A binder for this site has to satisfy several kinds of chemistry at once. The target offers a greasy, partly aromatic patch on its strands, with charged side chains of both signs close by and loops whose backbone can form hydrogen bonds. Nonpolar side chains must cover the patch, while polar and charged ones must find partners around it.

The target is a DUF4189 domain-containing protein from Rhodanobacteraceae; the binder is a minibinder, a small helical protein. Everything reported here about structure and binding, outcomes included, is computed, and none of it has been measured.

Target sequence: MKALVALALISCMYAPLAWSQCAPGVPSAGNPGCIPPDQPNSPYYQGSPAQQSAQQPAQPEPVWADRWGSIAVDGAPNGIGIGISVGKRNKQEAENIALAECQRKGGQACKVGITYANQCAAIAWGDTGYDTATASTLDHAKKAAVESCSSRGYGNCDVYYAECNFAERVR

Starting binder sequence: METLKELKKRYKDPKGMPPEMVEVIEKYKDASAKELKEALKKLLKEQDLDQEDQFYVKKFIKELKKYIN

In silico complex, binder last:
Amino acid sequence: MKALVALALISCMYAPLAWSQCAPGVPSAGNPGCIPPDQPNSPYYQGSPAQQSAQQPAQPEPVWADRWGSIAVDGAPNGIGIGISVGKRNKQEAENIALAECQRKGGQACKVGITYANQCAAIAWGDTGYDTATASTLDHAKKAAVESCSSRGYGNCDVYYAECNFAERVR
Amino acid sequence: METLKELKKRYKDPKGMPPEMVEVIEKYKDASAKELKEALKKLLKEQDLDQEDQFYVKKFIKELKKYIN
């Protein structure tokens, strides 16, 4: 009795509640007078589940828009410029804004280091170089960037920037 | 190898550098690379900089280490 309240929180009530719901005075589903409502010969039959679904108004499916980001890096000797773009509608917009930002920060030979959509990216910087990575989570992207930077032998690799740009629901 | 003065200019002069970082560079213009590095580490700890601004401060700190014995 009291234990049934606790089980309701885990949403498994349809399996333990497989007992037929009969009108008062009608025997259970094991008897001729109490037929489950999903059978055509039940007095409670309302049609097949497919027919009931077809009669209800369709719910509109969600619409997702891609969201792009890009990291541009200045490749000039002693270059320090980095350009970041976030939440852009397409690849070209993300790259163009990242390149423009890198140039604004004094970059003389800016180029796209990485462009990504609907995921996370990170840039790791070592003593002699940098590397980037993408992943489905921020922590995985950070770890992958450091591992890639270290495996190239750049030395003392740490994450210097990380961001996620996930698809955005627009409907 | 560029001089410390030239390194400071690379992080100060470009448009759009973090204003908090530029302020520290100006305040410590006559300080040693070690003193400037410690001031920049303090900036990172005490100010709530966004990731892009933190990037420049961290990168400057990394380059300053080359000028410290």

On the target, Ile82, Trp125 and Tyr160 form the heart of the patch, with Ile80 on a neighbouring loop. Lys105 brings positive charge to one side, and Asp127 brings negative charge to another. The binder's last helix, helix 4, crosses this surface with Gln51, Glu52, Phe55, Tyr56, Lys58, Lys59 and Lys62. Helix 1 and the loop after it add Arg10, Tyr11, Gly16 and Met17, near target residues Asn78, Ile80 and Lys105.

Each candidate below changes the best design so far and is compared with it. At first, that is the starting design.

## Candidate 1: Lys62→Ile

Binder Lys62, on helix 4, lies against target Gly126 and Tyr160. It also forms a salt bridge with Asp127 and a hydrogen bond to the backbone of Asn156. The mutation replaces this long, charged side chain with a nonpolar one.

Lys62→Ile is worth a look, because it is predicted to impair binding to the target. The best design so far stays as it was. Ile62 keeps only a slight contact with Tyr160. The likely reason is that isoleucine has no charge with which to answer Asp127.

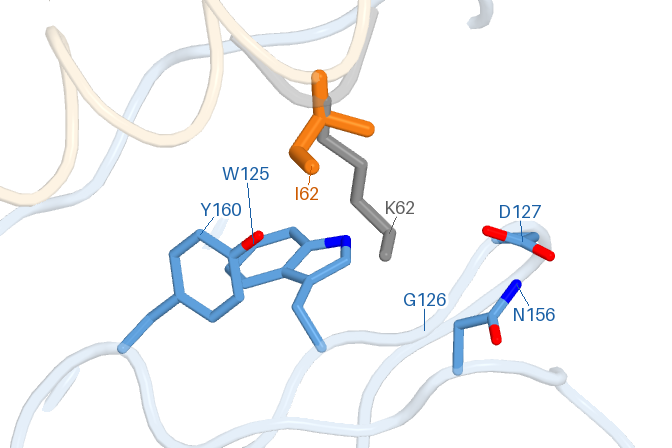
Binder mutation Lys62→Ile, with the old side chain in gray, the new one in orange and target residues including Asp127, Asn156 and Tyr160 in blue. These views use one predicted model apiece and draw its polar contacts as dashes; the text follows the consensus of the predictions, so the two can differ.

## Candidate 2: Arg10→Lys

Arg10 sits on helix 1 of the binder, where its side chain rests on target Asn78 and hydrogen-bonds to that residue's backbone. Lysine keeps the positive charge but has a different end group.

Following Arg10→Lys, predicted binding to the target is essentially unaltered, and the mutation is not carried forward. Lys10 keeps the hydrogen bond and the contact with Asn78, and also reaches Ile80. The two side chains are probably similar enough in charge and length to do the same job here.

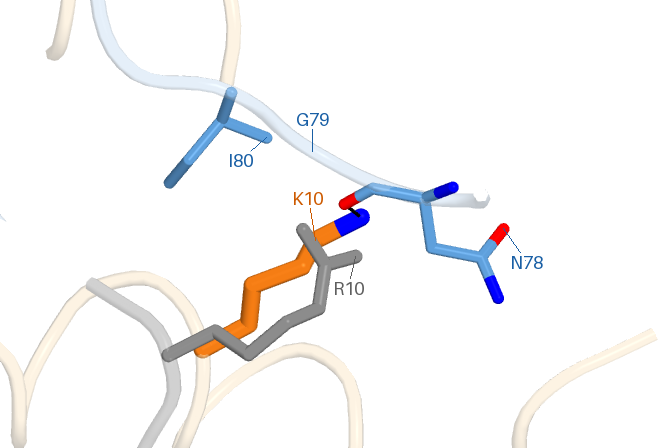
Binder mutation Arg10→Lys beside target residues Asn78, Gly79 and Ile80.

## Candidate 3: Gly16→Asn

Gly16 is in the loop after helix 1. Having no side chain, it uses its backbone to hydrogen-bond with target Lys105. Asparagine adds a small polar side chain.

In silico, the Gly16→Asn variant's affinity is about on par with the best design so far, which remains in place. The backbone hydrogen bond is gone, but Asn16 now rests against Lys105. That new contact may make up for the lost bond.

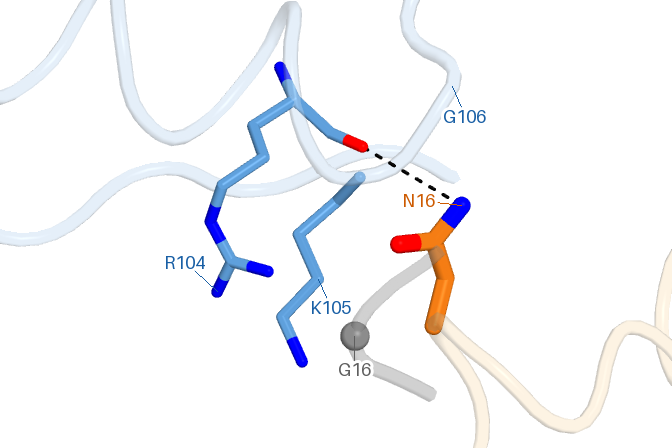
Binder mutation Gly16→Asn beside target residues Arg104, Lys105 and Gly106.

## Candidate 4: Tyr11→Glu + Glu52→Trp

Two mutations come together. Tyr11, on helix 1, covers target Ile80; Glu52, on helix 4, forms a salt bridge with target Lys105. The first swaps an aromatic ring for an acid, and the second swaps an acid for a large ring.

Predicted outcome for Tyr11→Glu + Glu52→Trp: a large loss of affinity. The pair is dropped. The model places neither new side chain reliably, so there are no new contacts to interpret. A charged glutamate is a poor match for nonpolar Ile80, which may contribute, but the pair can't show which mutation does the harm.

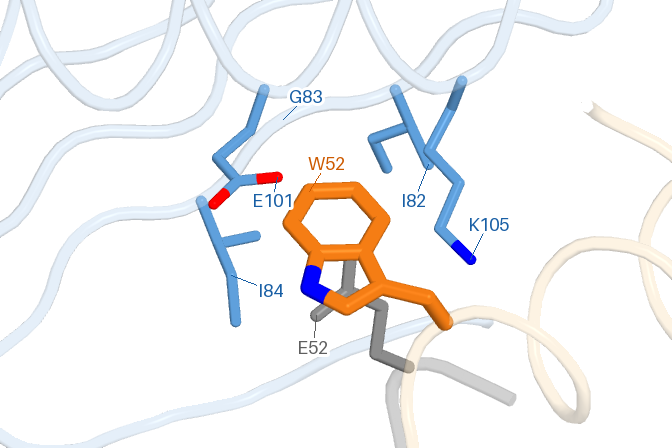
Binder mutation Glu52→Trp beside target residues including Ile82, Ile84 and Lys105.

## Candidate 5: Lys15→Arg + Lys59→Val

Lys15, in the loop after helix 1, makes only slight contact with target Arg104 and Lys105. Lys59, on helix 4, lies along target Trp125. One mutation keeps the positive charge, while the other replaces a long charged chain with a short nonpolar one.

Lys15→Arg + Lys59→Val is worth a look, because together the mutations are predicted to impair binding to the target. The best design so far is unchanged. Neither new side chain is placed with confidence. Valine is shorter than lysine and may cover Trp125 less well, though the pair leaves the responsibility unsettled.

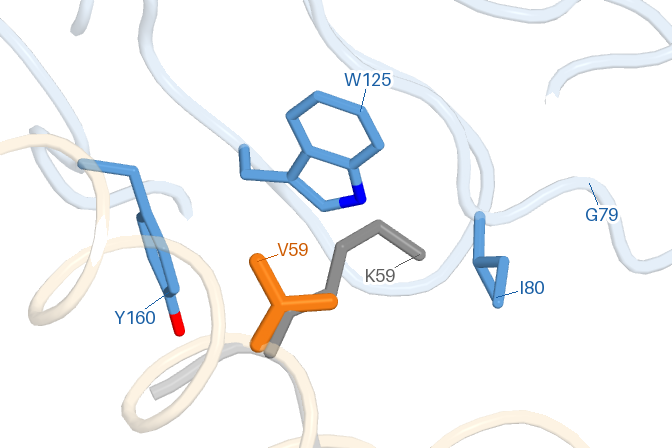
Binder mutation Lys59→Val beside target residues Gly79, Ile80, Trp125 and Tyr160.

## Candidate 6: Glu52→Val

Here Glu52 changes alone. In the best design so far, it forms the salt bridge with target Lys105; valine can't do so.

Following Glu52→Val, predicted binding to the target is about the same, and the design being improved keeps its glutamate. Val52 now sits against target Ile84 and Tyr161. This nonpolar contact plausibly offsets the missing salt bridge.

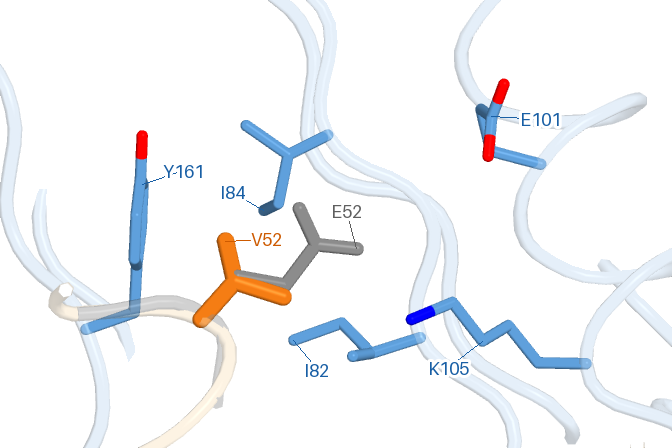
Binder mutation Glu52→Val beside target residues including Ile84, Lys105 and Tyr161.

## Candidate 7: Pro14→Asp + Tyr56→Trp

Pro14 lies in the loop after helix 1, just within reach of target Lys105 and Gly106. Tyr56, on helix 4, touches Ile82 and Lys105 and hydrogen-bonds to the backbone of Ile82. The mutations put an acid in the loop and a larger ring on the helix.

In silico, the Pro14→Asp + Tyr56→Trp variant's affinity declines greatly relative to the best design so far, so neither mutation is kept. The model has no reliable placement for either new side chain. Tryptophan's extra bulk could be hard to fit, but the contacts neither confirm this nor separate the two effects.

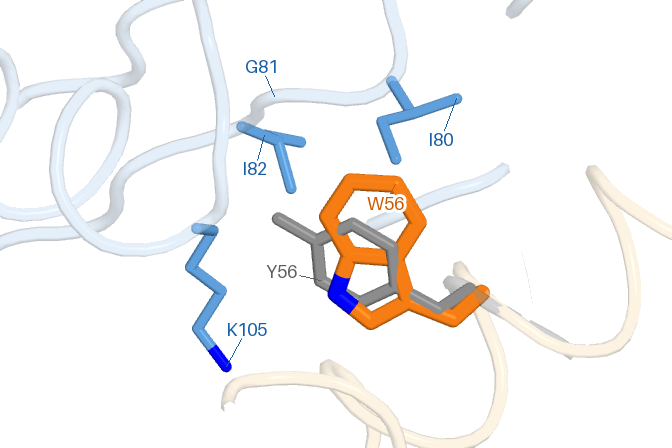
Binder mutation Tyr56→Trp beside target residues Ile80, Gly81, Ile82 and Lys105.

## Candidate 8: Thr3→Ser + Lys41→Glu

Both positions lie away from the interface. Thr3 is in a loop near the start of the binder and Lys41 is on helix 3; neither has a steady contact with the target. The first mutation is a small trim, and the second reverses a charge.

Predicted outcome for Thr3→Ser + Lys41→Glu: a gain of affinity. Both mutations are carried forward in a new best design. Ser3 and Glu41 still have no steady target contact, so the contacts don't explain the gain, nor can it be assigned to either mutation.

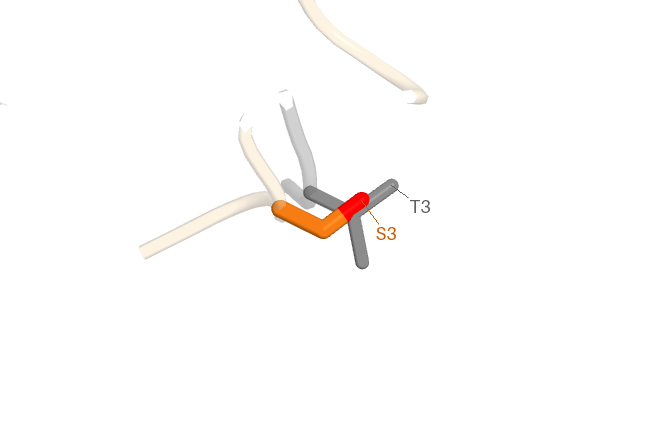
Binder mutation Thr3→Ser, with no target residue close enough to be drawn.

## Candidate 9: Tyr11→Ala + Phe55→Gly

This pair removes two aromatic rings. Tyr11, on helix 1, covers target Ile80. Phe55, on helix 4, lies over Ile82, Trp125 and Tyr160.

Tyr11→Ala + Phe55→Gly is worth a look, because together the mutations are predicted to impair binding to the target. The best design so far stands. Ala11 and Gly55 keep only faint contacts with the patch. Elsewhere, Tyr56 reaches Gly81, while Lys58 and Lys59 gain hydrogen bonds to the backbone of Val159 and Gly79, respectively. The likely reason for the loss is the missing nonpolar surface, although the two rings' shares can't be separated.

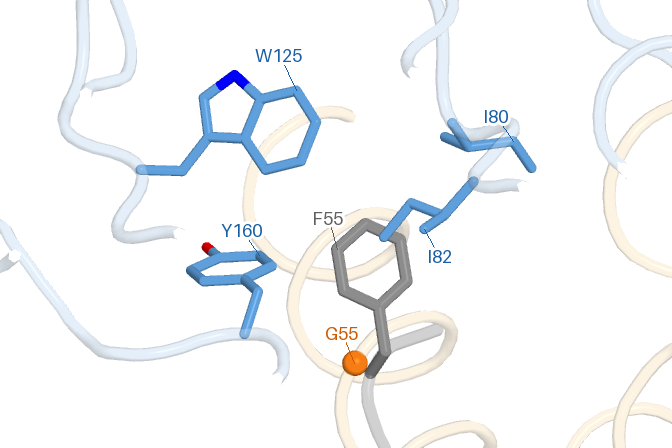
Binder mutation Phe55→Gly beside target residues Ile80, Ile82, Trp125 and Tyr160.

## Candidate 10: Pro14→His

Pro14 in the binder's loop now rests against target Lys105. Histidine brings a ring that can also form hydrogen bonds.

Following Pro14→His, predicted binding to the target is enhanced, and His14 joins the best design so far. The new side chain touches Ile80 and Gly106 and hydrogen-bonds to the backbone of Lys105. Nearby, Lys15 gains contact with Lys105 while Tyr56 loses it. The added polar and nonpolar contacts are a plausible source of the gain.

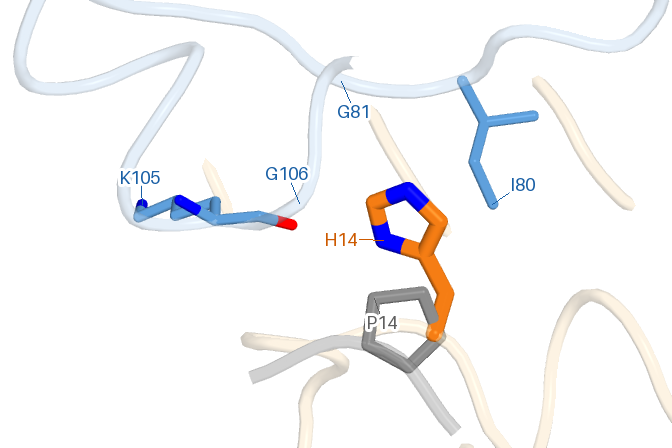
Binder mutation Pro14→His beside target residues Ile80, Gly81, Lys105 and Gly106.

## Candidate 11: Lys15→Glu + Met17→Leu

Both mutations fall in the loop after helix 1. Lys15 rests against target Lys105, and Met17 touches Ile80. One reverses a charge; the other exchanges one nonpolar side chain for another.

In silico, the Lys15→Glu + Met17→Leu variant's affinity is about on par with the best design so far, which is kept. Glu15 makes only light contact with Lys105 and Gly106, and Leu17 has no steady contact. Placing a negative charge near Lys105 may compensate for the thinner contacts, but the pair can't confirm that.

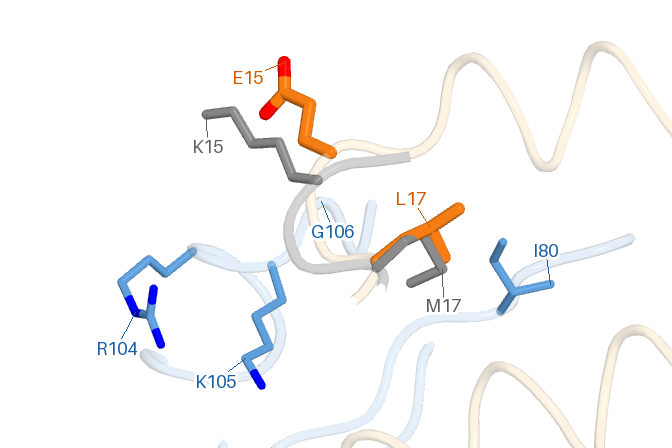
Binder mutations Lys15→Glu and Met17→Leu beside target residues Ile80, Arg104, Lys105 and Gly106.

## Candidate 12: Asp50→Ser

Asp50 lies in the loop just before helix 4 and has no steady contact with the target. Serine removes its negative charge.

Predicted outcome for Asp50→Ser: about no change in affinity. The mutation is left out. Ser50 also lacks a steady target contact, which fits a position with little direct part in binding.

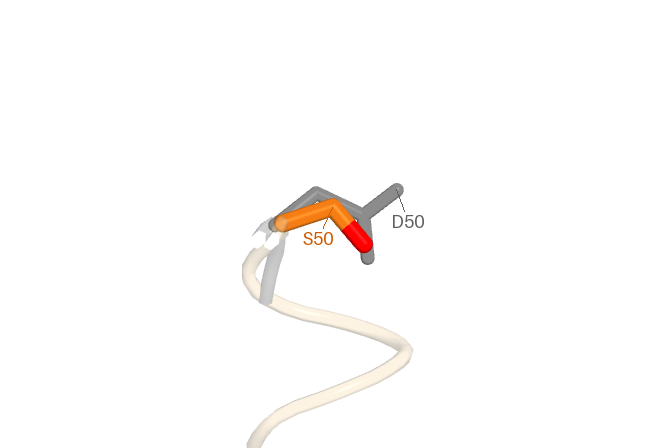
Binder mutation Asp50→Ser, with no target residue close enough to be drawn.

## Candidate 13: Tyr56→Thr

Tyr56, on helix 4, touches target Ile82 and hydrogen-bonds to its backbone. Threonine is much smaller and has no ring.

Tyr56→Thr is worth a look, because it isn't predicted to move binding to the target appreciably. The best design so far retains Tyr56. Thr56 only grazes Ile80, and the hydrogen bonds from His14 and Gln51 to the target's backbone disappear, as does Lys15's contact with Lys105. In exchange, Asp50 forms a salt bridge with Lys105, while Glu52 touches Ile84 and hydrogen-bonds to its backbone. These gains may balance the losses.

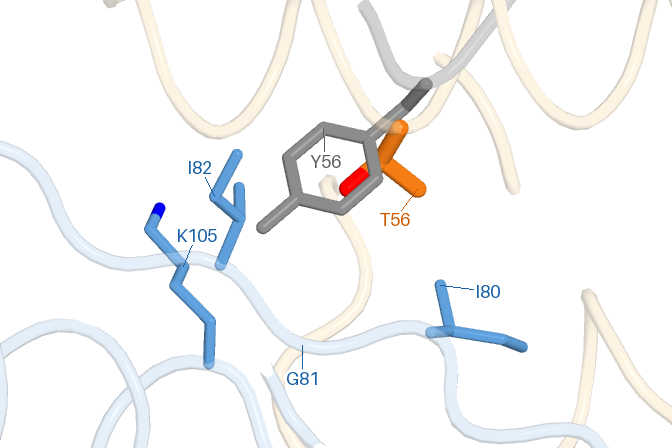
Binder mutation Tyr56→Thr beside target residues Ile80, Gly81, Ile82 and Lys105.

## Candidate 14: Phe55→Pro

Phe55, in the middle of helix 4, covers target Ile82, Trp125 and Tyr160. Proline is smaller, lacks the aromatic ring and fits poorly inside helices.

Following Phe55→Pro, predicted binding to the target is greatly reduced, and the mutation is rejected. Pro55 touches Tyr160 and Tyr161 but no longer covers Ile82 or Trp125. The salt bridges from Glu52 to Lys105 and from Lys62 to Asp127 are also lost. New contacts appear: Gln51 hydrogen-bonds to Glu163, Asp53 forms a salt bridge with Lys105, and Tyr56 meets Ile80. Proline's tendency to disrupt helices could explain why the changes spread along helix 4.

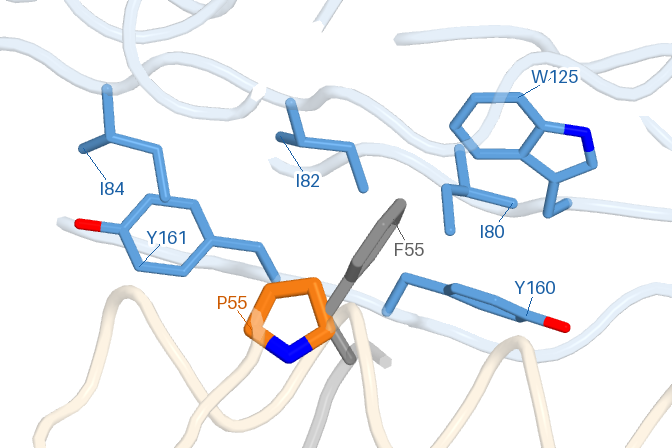
Binder mutation Phe55→Pro beside target residues including Ile82, Trp125, Tyr160 and Tyr161.

## Candidate 15: Gln51→Tyr

Gln51, near the start of helix 4, rests on target Tyr161 and hydrogen-bonds to the backbone of Ala162. Tyrosine offers a bulky ring instead of an amide.

In silico, the Gln51→Tyr variant's affinity declines greatly relative to the best design so far, which keeps Gln51. Tyr51 still lies against Tyr161, but the hydrogen bond to Ala162 is absent. Losing that polar link is a likely part of the cost.

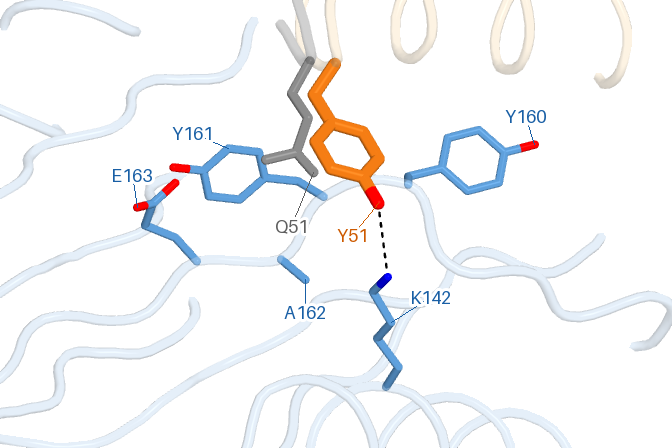
Binder mutation Gln51→Tyr beside target residues including Tyr161, Ala162 and Glu163.

## Candidate 16: His14→Glu

His14, gained earlier in the binder's loop, touches target Ile80 and Gly106 and hydrogen-bonds to the backbone of Lys105. Glutamate replaces its ring with a flexible, negatively charged chain.

Predicted outcome for His14→Glu: a large loss of affinity. His14 stays. Glu14 keeps contact with Ile80 but loses Gly106 and the hydrogen bond. Those losses point in the right direction, yet they don't fully explain so large a drop, since a negative charge near Lys105 might have been expected to help.

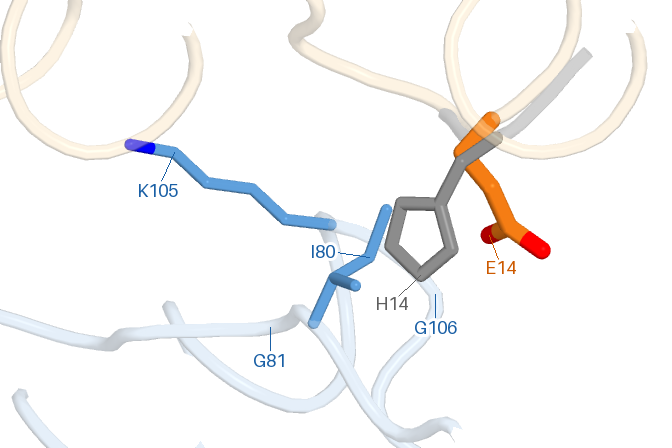
Binder mutation His14→Glu beside target residues Ile80, Gly81, Lys105 and Gly106.

## Candidate 17: Lys62→Glu

Position 62 on helix 4 returns, this time with its charge reversed. Lys62 still pairs with target Asp127, hydrogen-bonds to the backbone of Asn156, and rests on Gly126 and Tyr160.

Lys62→Glu is worth a look, because it is predicted to impair binding to the target severely. The best design so far keeps its lysine. Glu62 brings a negative charge close to negatively charged Asp127, and the former contacts are gone. Repulsion between the like charges is the likely reason.

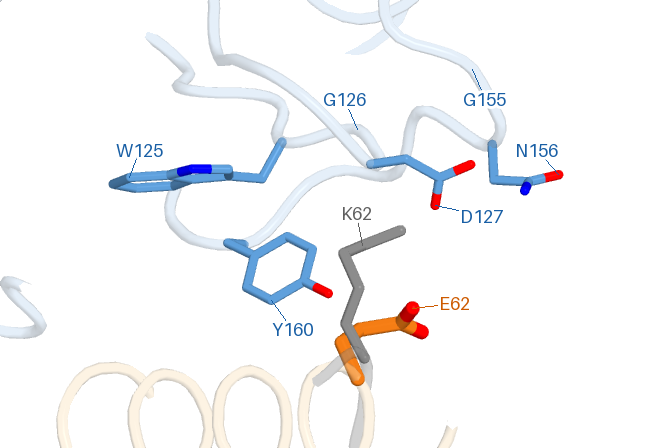
Binder mutation Lys62→Glu beside target residues including Gly126, Asp127, Asn156 and Tyr160.

## Candidate 18: Met17→Ala

Met17, in the loop after helix 1, touches target Ile80. Alanine cuts this long nonpolar side chain down to a methyl group.

Following Met17→Ala, predicted binding to the target is enhanced, and Ala17 enters the best design so far. Ala17 itself has no steady contact. Nearby, the backbones of Gly16 and target Lys105 now hydrogen-bond to each other, and Glu52 touches Ile84, while Tyr56 loses its hydrogen bond to Ile82. The smaller side chain may let the loop settle better against the target.

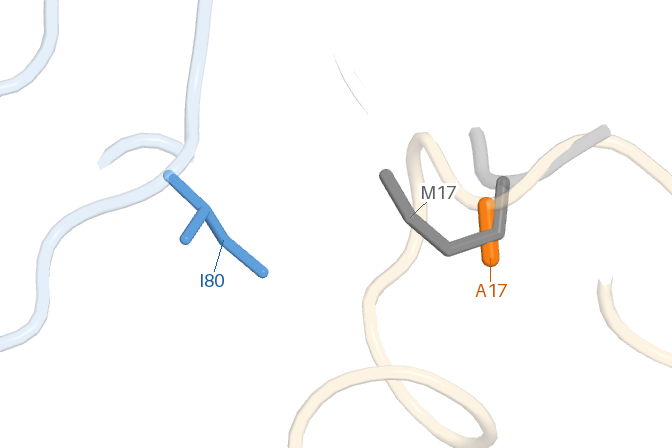
Binder mutation Met17→Ala beside target residue Ile80.

## Candidate 19: Gln51→Asn

Gln51 on helix 4 again rests on target Tyr161 and hydrogen-bonds to the backbone of Ala162. Asparagine has the same amide group on a shorter chain.

In silico, the Gln51→Asn variant's affinity declines relative to the best design so far, so Gln51 is retained. Asn51 keeps both interactions. Glu52 gains contact with Ile82, and Tyr56 regains its hydrogen bond there, but His14 and Lys15 lose contact with Gly106, and the backbone link between Gly16 and Lys105 breaks. The shorter chain may shift how the binder sits, weakening the loop's hold.

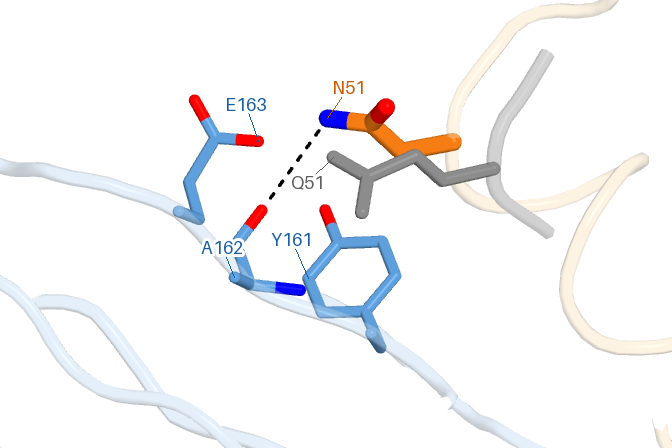
Binder mutation Gln51→Asn beside target residues Tyr161, Ala162 and Glu163.

## The final design

The overall best is the design reached with Met17→Ala. It combines Thr3→Ser, Lys41→Glu, Pro14→His and Met17→Ala, and its predicted affinity is far better than the starting design's.

Final binder sequence: MESLKELKKRYKDHKGAPPEMVEVIEKYKDASAKELKEALEKLLKEQDLDQEDQFYVKKFIKELKKYIN

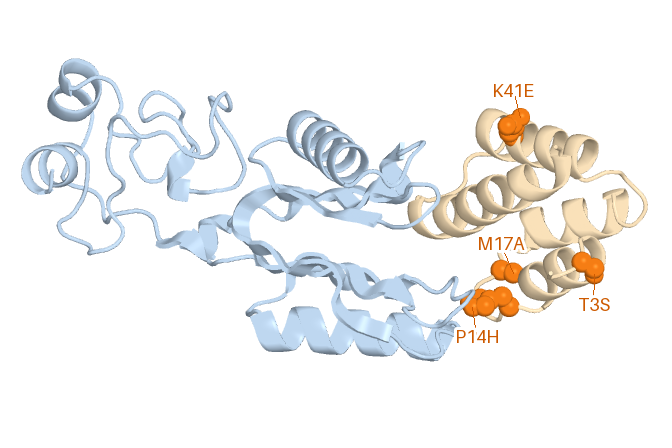
The whole final complex, with the target in pale blue, the binder in pale orange and the side chains that differ from the start as orange spheres.

## What this target wants from a binder

The predictions favor a helix that covers the target's nonpolar patch while meeting the polar groups at its edges. Position 55 is central: phenylalanine covers Ile82, Trp125 and Tyr160. Proline there is strongly disfavored, and glycine appears in a losing pair. Tyr11 similarly covers Ile80, though its replacements were tested only alongside other mutations.

Position 62 wants a long, positive side chain to meet Asp127. Losing the charge is predicted to hurt, and reversing it to hurt more. At position 51, glutamine is favored over both tyrosine and asparagine, so the amide and its reach both seem to matter. Lys59 lies along Trp125 and is probably best left alone, but the evidence against valine comes from a pair.

In the loop, His14 is favored over proline and strongly over glutamate; an acid there is best avoided. A small alanine at position 17 is favored over methionine, even though it touches nothing itself. Filling every gap with a larger side chain is therefore not a safe rule.

Other positions look more forgiving. Arg10 can become lysine, Gly16 asparagine, Glu52 valine and Tyr56 threonine with little predicted change. That tolerance has limits: tryptophan at 52 or 56 appears only in pairs with large predicted losses, whose causes remain unresolved. Finally, the gain from Thr3→Ser + Lys41→Glu, far from the target, is a reminder that interface contacts don't account for everything the predictions favor.